Substitutions in a nanobody directed at a PqqD family chaperone

The target was an HPr-rel-A system PqqD family peptide chaperone from Betaproteobacteria. The site spanned a helical face and neighbouring strands and loops, combining hydrophobic and charged side chains.

Target sequence: MPIPPDLMPRRAADLEIRDVPEGFVVYDPARDRLHVLNGSATFVLECCDGATRVDELPALLAAAFRLDANPVAEVDACLERLMTEGLLVDAGASART

Starting nanobody, numbered sequentially rather than by an antibody scheme: EVKLVESGGGLVQPGGSLRLSCAASGSISTFYLMGWYRQTPGKQRDLVADISRSGSTSYGDSVKGRFTISRDNTKNTVYLQMNSLKPEDTAVYYCYGAPDFWDSYWGQGTQVTVSS

Co-folded model of the target and the binder:
Amino acid sequence: MPIPPDLMPRRAADLEIRDVPEGFVVYDPARDRLHVLNGSATFVLECCDGATRVDELPALLAAAFRLDANPVAEVDACLERLMTEGLLVDAGASART
Amino acid sequence: EVKLVESGGGLVQPGGSLRLSCAASGSISTFYLMGWYRQTPGKQRDLVADISRSGSTSYGDSVKGRFTISRDNTKNTVYLQMNSLKPEDTAVYYCYGAPDFWDSYWGQGTQVTVSS
């Protein structure tokens, strides 16, 4: 399913993150899961600060990784996986009534 | 699933040259990034060089101007030409490939030793 272009995701609370040269090692204690993210997945996770829109990410990734086209499909797949694994959350989801 | 195998390491005198090769067991044409890292005992891996799917290259500061990365998608091989080698370049060199925005593939490493 497409992610809304104006969504502003943020990192889930209580993740334990360790920097390694190639990216992040992320432990999720709520799910008892360990994730090893490559450099681009790490960059997506870092950009998602609750104030950055999803539609800004492809240009940021293309610049950071020197790609010749905005990687829209790749970013969408990465975001979907980060959200499915519970590493990113919708910043406004819990505020709804 | 792609396997990466490095070759071309060895012992060389300061000022010498080596060419490392990284042979992939499958297509690397869609990998958005291929590269080389190196590691000395007791330290974390450092980026040496990488090359994007479009052919754009990046180098670590300590090797810029001396090392050249290249990519041959028809042979599924990445190369690192290392010139003007210094004792500080002594390390295990690892090939790295990123097929997507999640997964990483690493080779087993090849030793480069620059005698002092």
């Amino acid at each position: 399913m497409p992610i809304p272009p104006d969504l502003m995701p943020r990192r889930a609370a209580d993740l334990e993150i360790r920097d390694v040269p190639e990216g992040f090692v992320v432990y999720d204690p709520a799910r008892d899961r360990l994730h090893v993210l490559n450099g681009s997945a790490t960059f997506v996770l870092e950009c998602c600060d609750g104030a950055t829109r999803v539609d800004e990410l492809p240009a940021l990734l293309a610049a950071a990784f020197r790609l010749d086209a905005n990687p829209v499909a790749e970013v969408d797949a990465c975001l979907e996986r980060l959200m499915t694994e519970g590493l990113l959350v919708d910043a406004g989801a819990s505020a709804r009534t | 699933e792609v396997k990466l195998v490095e070759s071309g390491g060895g012992l060389v005198q300061p000022g010498g040259s080596l060419r490392l090769s990284c042979a992939a067991s499958g297509s690397i044409s869609t990998f958005y990034l291929m590269g080389w890292y190196r590691q000395t005992p007791g330290k974390q891996r450092d980026l040496v060089a990488d090359i994007s799917r479009s052919g754009s290259t990046s180098y670590g500061d300590s090797v810029k101007g001396r090392f050249t990365i290249s990519r041959d998608n028809t042979k599924n091989t990445v190369y690192l030409q290392m010139n003007s080698l210094k004792p500080e370049d002594t390390a295990v060199y690892y090939c790295y490939g990123a097929p997507d925005f999640w997964d990483s593939y690493w080779g087993q490493g090849t030793q480069v030793t620059v005698s002092s």

All structures and binding outcomes described here were computed, and none was measured. Initially, the nanobody's CDR3 lay against target N38 and the nearby helices, CDR1 and CDR2 met the stretch around R66, and the framework touched P21 and E22. Each variant was built on, and compared with, the best design so far, termed the incumbent.

The first variant, D100R/F101W, altered CDR3, where D100 made a backbone hydrogen bond to target N38 and F101 sat among target S40, L61, P71, E74, V75 and C78. It was a far poorer predicted binder, with no reliable pose. The larger ring or the reversed charge could have been responsible.

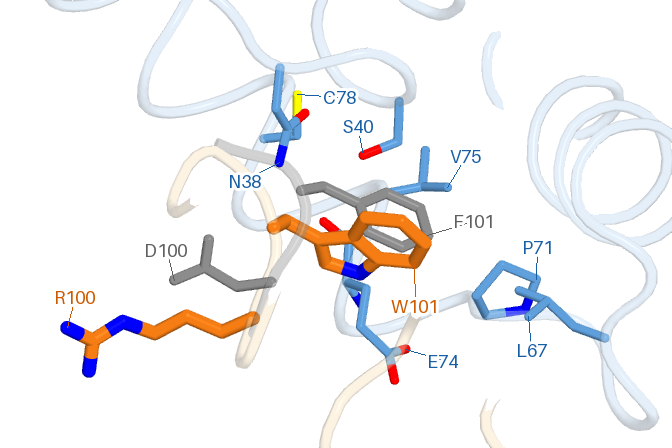
D100R/F101W overlaid on the earlier pose near target N38, E74 and C78, with old side chains gray, new ones orange and target residues blue. Here and below, any dashes link polar atoms that lie close in one sampled model; only those that persist from model to model count as bonds in the text.

F101I alone replaced the ring in that largely hydrophobic pocket with a branched aliphatic chain. Predicted binding was much poorer, and the complex could not be modelled with confidence. In this background, the smaller residue may have anchored the loop inadequately.

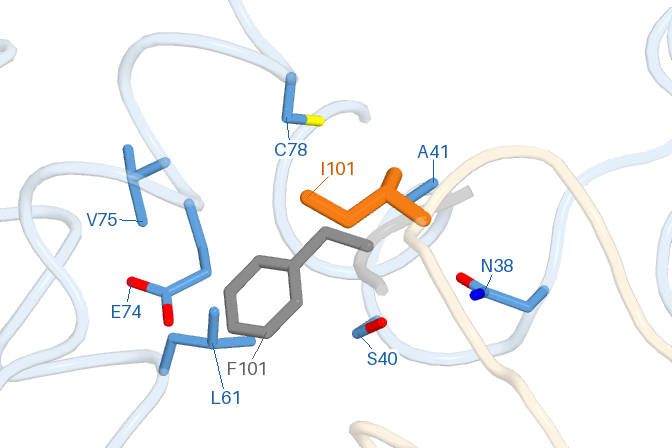
F101I with target S40, A41, L61, V75 and C78.

S58Y/A98D changed CDR2 residue S58, which grazed target R66, and CDR3 residue A98, which grazed target N38. This better predicted binder became the incumbent. Y58 now rested against R66 and D98 against N38, while binder L33 gained contact with target F65. Both longer side chains plausibly filled gaps, though their contributions were not separated.

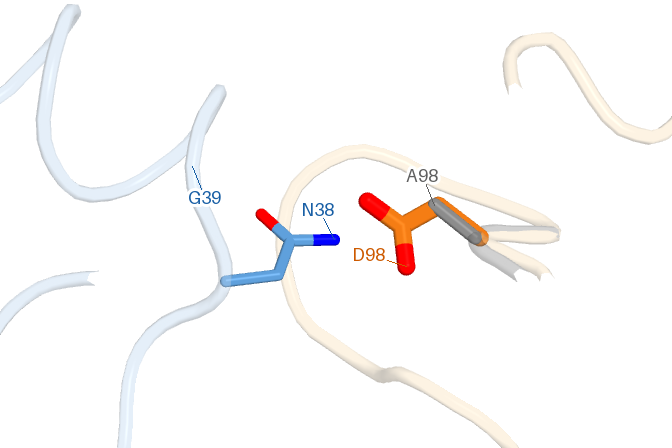
A98D beside target N38 and G39.

T57L/F101Y enlarged a CDR2 residue at the fringe of target R66 and added a hydroxyl to the pocket-filling ring. The result was a far poorer predicted binder. No dependable pose emerged; burying a hydroxyl might have been costly, but T57L could also have contributed.

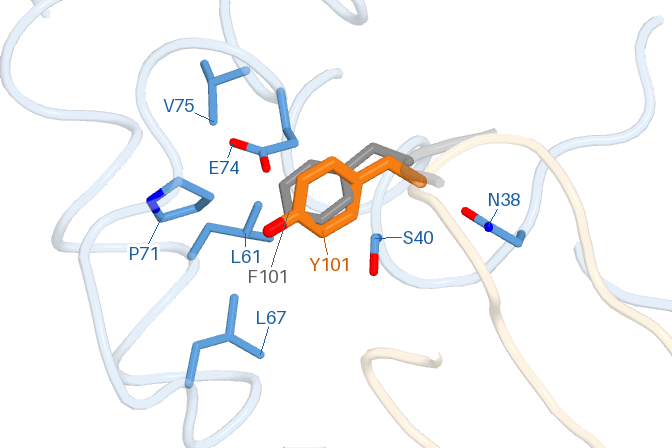
F101Y with target S40, L61, P71 and V75.

In R53H/F101H, histidines replaced both the pocket residue and the CDR2 arginine that formed a salt bridge with target E74. Predicted binding fell sharply, leaving the placement uncertain. Mostly neutral histidine would be expected to replace neither arginine's charge nor phenylalanine's hydrophobicity well.

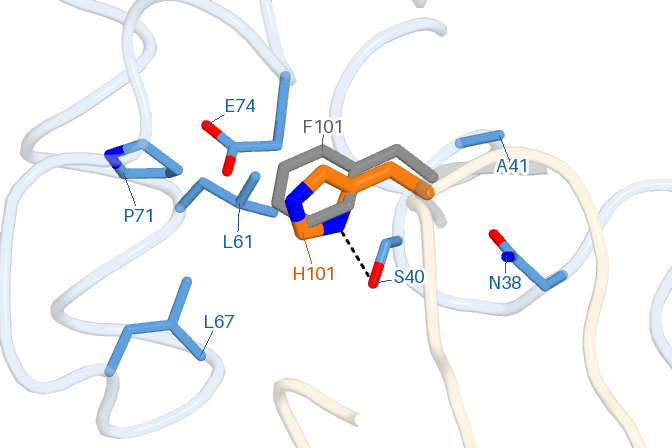
F101H with target S40, L61, P71 and E74.

S52Y/F101Y paired the pocket tyrosine with another in CDR2, where S52 hydrogen-bonded to the backbone of target R66. This too was a much poorer predicted binder without a credible pose. Crowding at position 52 was possible, although the shared F101Y might explain both results.

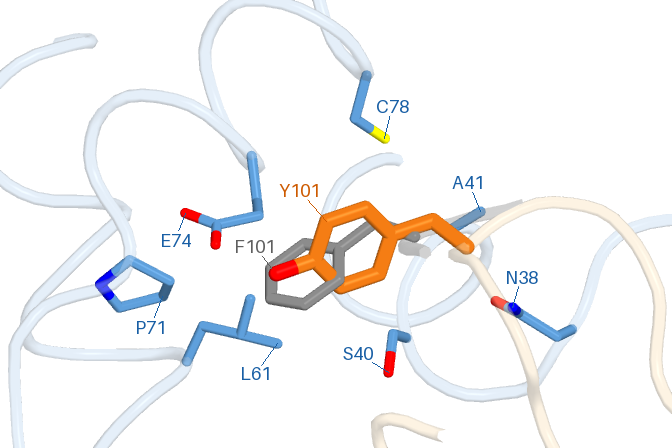
F101Y with target A41, L61, E74 and C78.

Y58F/D100Y removed the hydroxyl from the ring lying on target R66 and replaced the aspartate whose backbone bonded to target N38. The variant proved far poorer in predicted binding, and its pose was unresolved. Although a backbone bond needs no particular side chain, aspartate may have helped shape the loop.

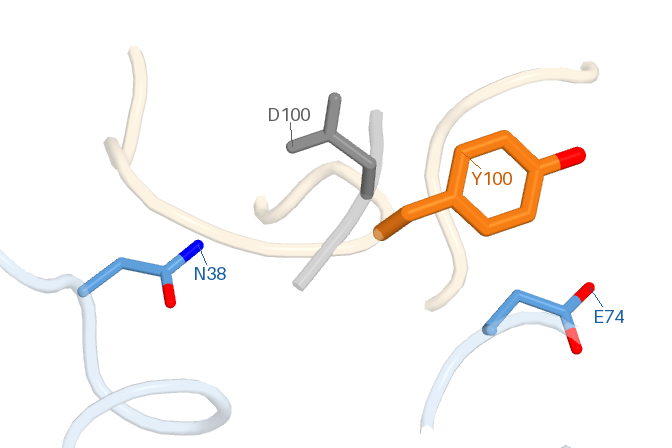
D100Y near target N38 and E74.

L33I moved the branch point of the CDR1 leucine touching target F65. Predicted binding was essentially unchanged, and the incumbent stayed. I33 only brushed F65 and R66, while binder S56 regained a backbone hydrogen bond to R66, perhaps compensating for the looser packing.

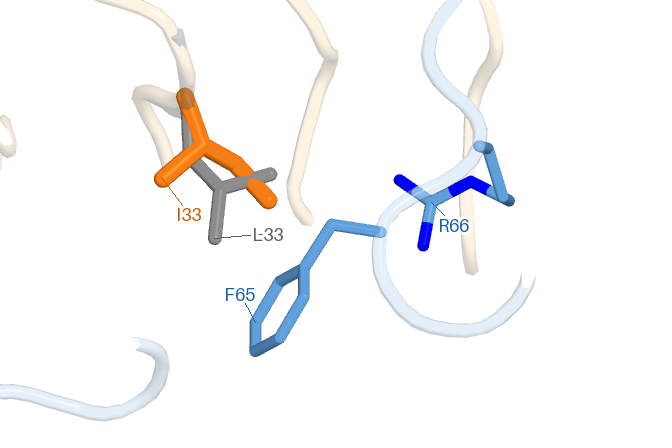
L33I beside target F65 and R66.

S56G/F101I removed a CDR2 side chain resting on target R66 and again put isoleucine in the phenylalanine's pocket. It was a better predicted binder and took over as incumbent. I101 reached target A41 and left P71, keeping the other pocket contacts. G56 scarcely met R66, but binder S54 gained packing with target L67 and hydrogen bonds to the backbone and side chain of D68. Given the earlier F101I result, isoleucine apparently depended on context, whether glycine's flexibility, the inherited S58Y/A98D or both.

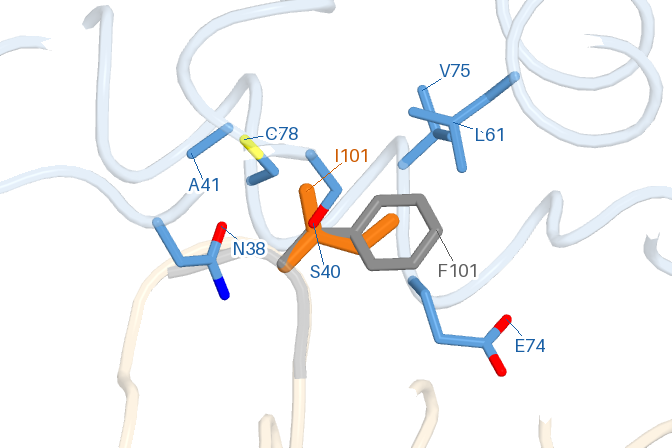
F101I with target S40, A41, L61, E74, V75 and C78.

D103H replaced a CDR3 aspartate that made a backbone hydrogen bond to target N38 and, by this stage, a salt bridge with R81. The variant was a poorer predicted binder. H103 kept the N38 bond but offered R81 only a hydrogen bond, and several framework contacts with target P21 and E22 disappeared. Losing the charge pair probably contributed.

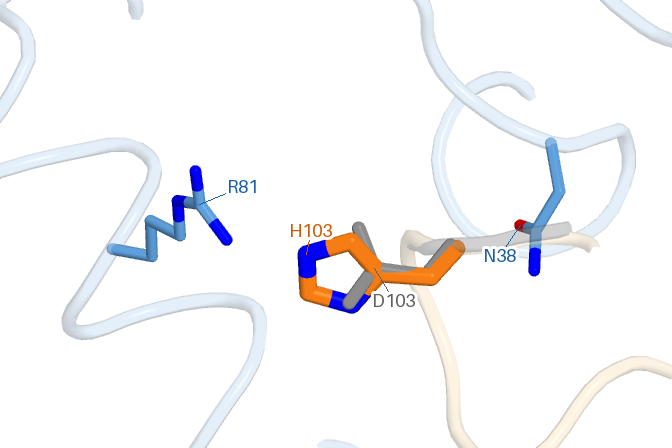
D103H with target N38 and R81.

W102S removed the CDR3 indole that lay against target H35, L37, R81 and L82, at a residue whose backbone bonded to N38. Predicted binding was far poorer, with no trustworthy pose. Serine presumably could not cover this broad, partly hydrophobic patch.

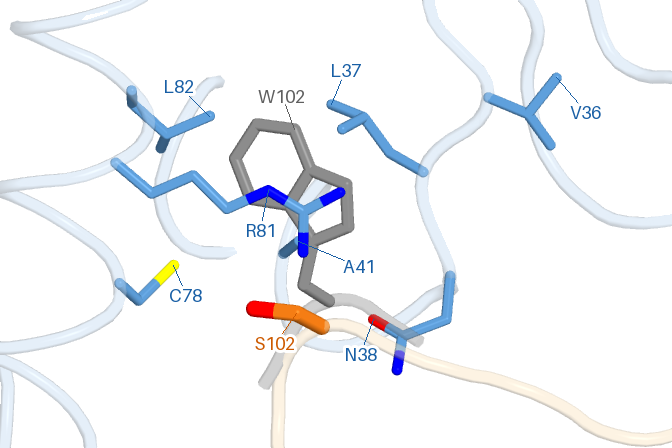
W102S with target L37, N38, R81 and L82.

L33Y/S104V enlarged the CDR1 contact with target F65 and replaced a CDR3 serine at the margin of target N38. A much poorer predicted binder resulted, and it could not be placed reliably. Tyrosine may have been too bulky where isoleucine was tolerated, though valine's effect was unknown.

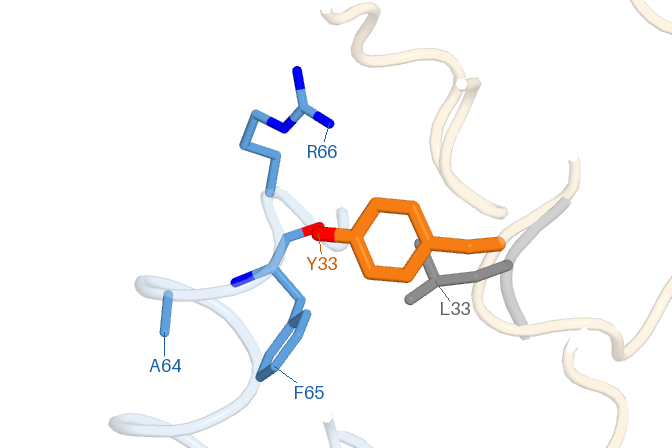
L33Y beside target A64, F65 and R66.

D50E lengthened the CDR2 acid that formed a salt bridge with target R66. It was a far poorer predicted binder. The bridge survived and binder R45 gained contact with target P21, but binder Y37, Q44 and S54 lost packing with target E22, P21 and L67, respectively. The extra methylene may have displaced the nanobody.

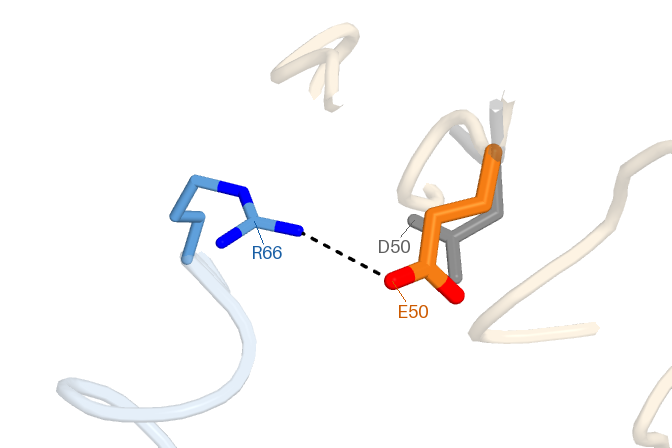
D50E facing target R66.

D50G/R53I removed the CDR2 charges paired with target R66 and E74. Predicted binding dropped steeply, and no convincing pose remained. This was consistent with the salt bridges orienting CDR2, without showing which mattered more.

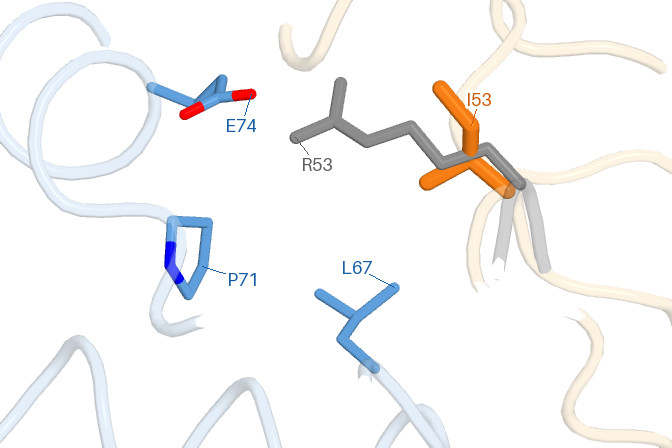
R53I overlaid on the earlier pose near target L67, P71 and E74.

Y58S/W102E restored serine at a position now only skimming target R66 and put an acid in place of the tryptophan on target L37, R81 and L82. This variant was a far poorer predicted binder of uncertain pose. Since the starting design had accommodated S58, losing the indole was the likelier cause; a possible charge pair with R81 apparently offered no substitute.

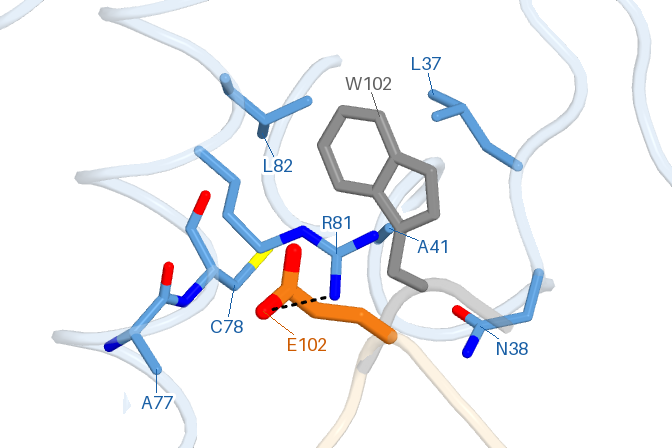
W102E with target L37, N38, R81 and L82.

S52F/S54D replaced the CDR2 serines that bonded to the target's R66 backbone and to D68, respectively. Predicted binding was markedly poorer. F52 lay against F65 and R66 without the hydrogen bond, D54 merely grazed R66, and the salt bridges from binder D50 and D103 vanished. Added bulk and repulsion from D68 were both plausible causes.

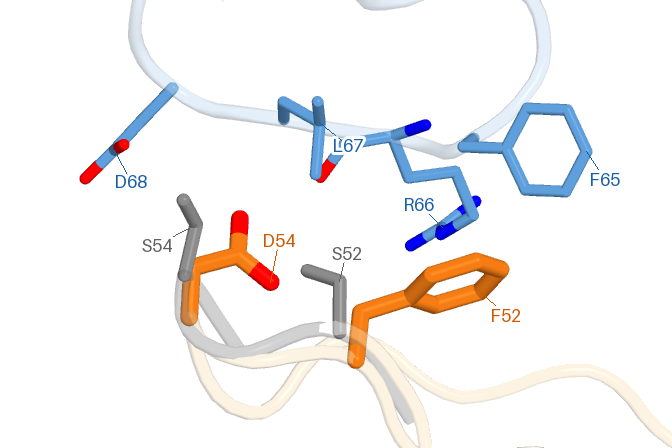
S52F/S54D along target F65, R66, L67 and D68.

D103E/S104D lengthened the CDR3 acid paired with target R81 and added another at the edge of target N38. The pair gave a far poorer predicted binder, lacking a reliable pose. Altered reach or repulsion within an already acidic loop might have been responsible.

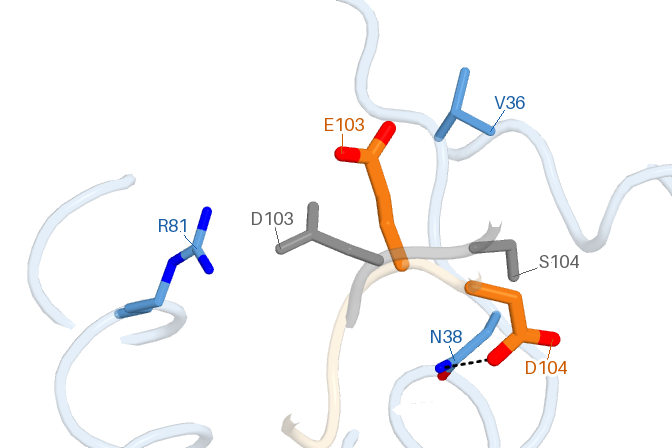
D103E/S104D near target V36, N38 and R81.

S54K placed a positive charge where serine touched target L67 and hydrogen-bonded to D68. Predicted binding was far poorer. K54 hardly contacted D68, and binder Y37 lost its hold on target P21 and E22. Binder S52, Y58 and I101 gained contacts with target D68, R66 and P71, respectively, but these did not compensate. The loop seemingly suited a short hydroxyl better than a long, complementary charge.

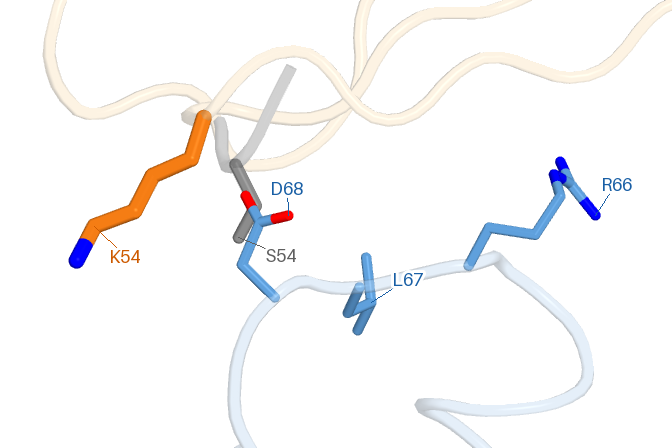
S54K beside target R66, L67 and D68.

Y32I replaced the CDR1 ring lying against target S40, L61, F65 and L67. It was a far better predicted binder and became the incumbent. I32 retained only the L67 contact, and binder S54 lost its hydrogen bond to the D68 side chain. The contacts did not explain the gain, although relief of crowding beside binder I101 was conceivable.

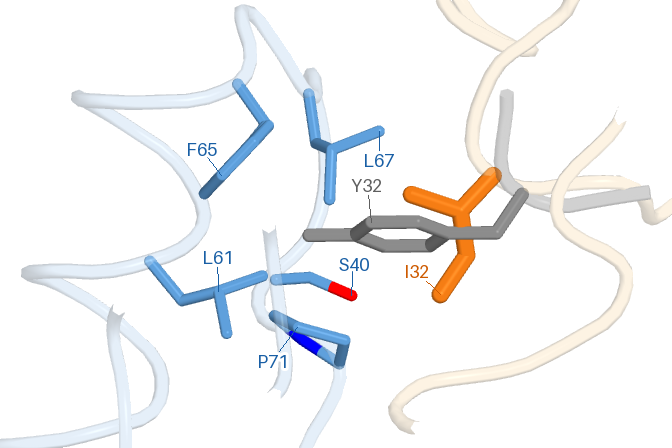
Y32I with target S40, L61, F65 and L67.

The best design overall carried Y32I/S56G/S58Y/A98D/F101I. It was a far better predicted binder than the starting nanobody, with a confidently modelled interface.

Final sequence: EVKLVESGGGLVQPGGSLRLSCAASGSISTFILMGWYRQTPGKQRDLVADISRSGGTYYGDSVKGRFTISRDNTKNTVYLQMNSLKPEDTAVYYCYGDPDIWDSYWGQGTQVTVSS

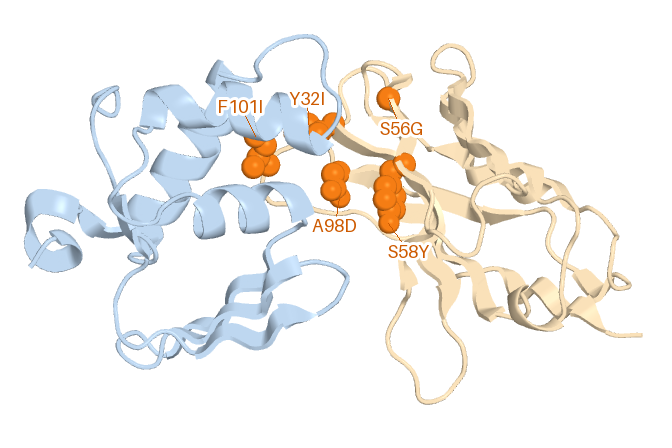
The final complex, with the target pale blue, the binder pale orange and side chains differing from the start as orange spheres.

For this target, the predictions favored a hydrophobic CDR3 anchor: W102 over target L37, R81 and L82, and phenylalanine or, in a suitable background, isoleucine at binder position 101, among target L61, V75 and C78. Backbone bonds from binder D100, W102 and D103 held target N38, with D98 alongside and D103 able to pair with R81. In CDR2, they favored the short acid D50 opposite target R66, R53 opposite E74, and serines at 52 and 54 along the R66 to D68 loop; G56 and Y58 were supported only in combination with other substitutions. CDR1 fared best with aliphatic residues, isoleucine at 32 against target L67 and leucine or isoleucine at 33 near F65, while the framework rested on target P21 and E22. The predictions argued against shrinking W102, lengthening D50, neutralizing D103 or charging position 54 and, less certainly because other substitutions accompanied them, against bulky residues at 52 and larger or more polar rings at 101.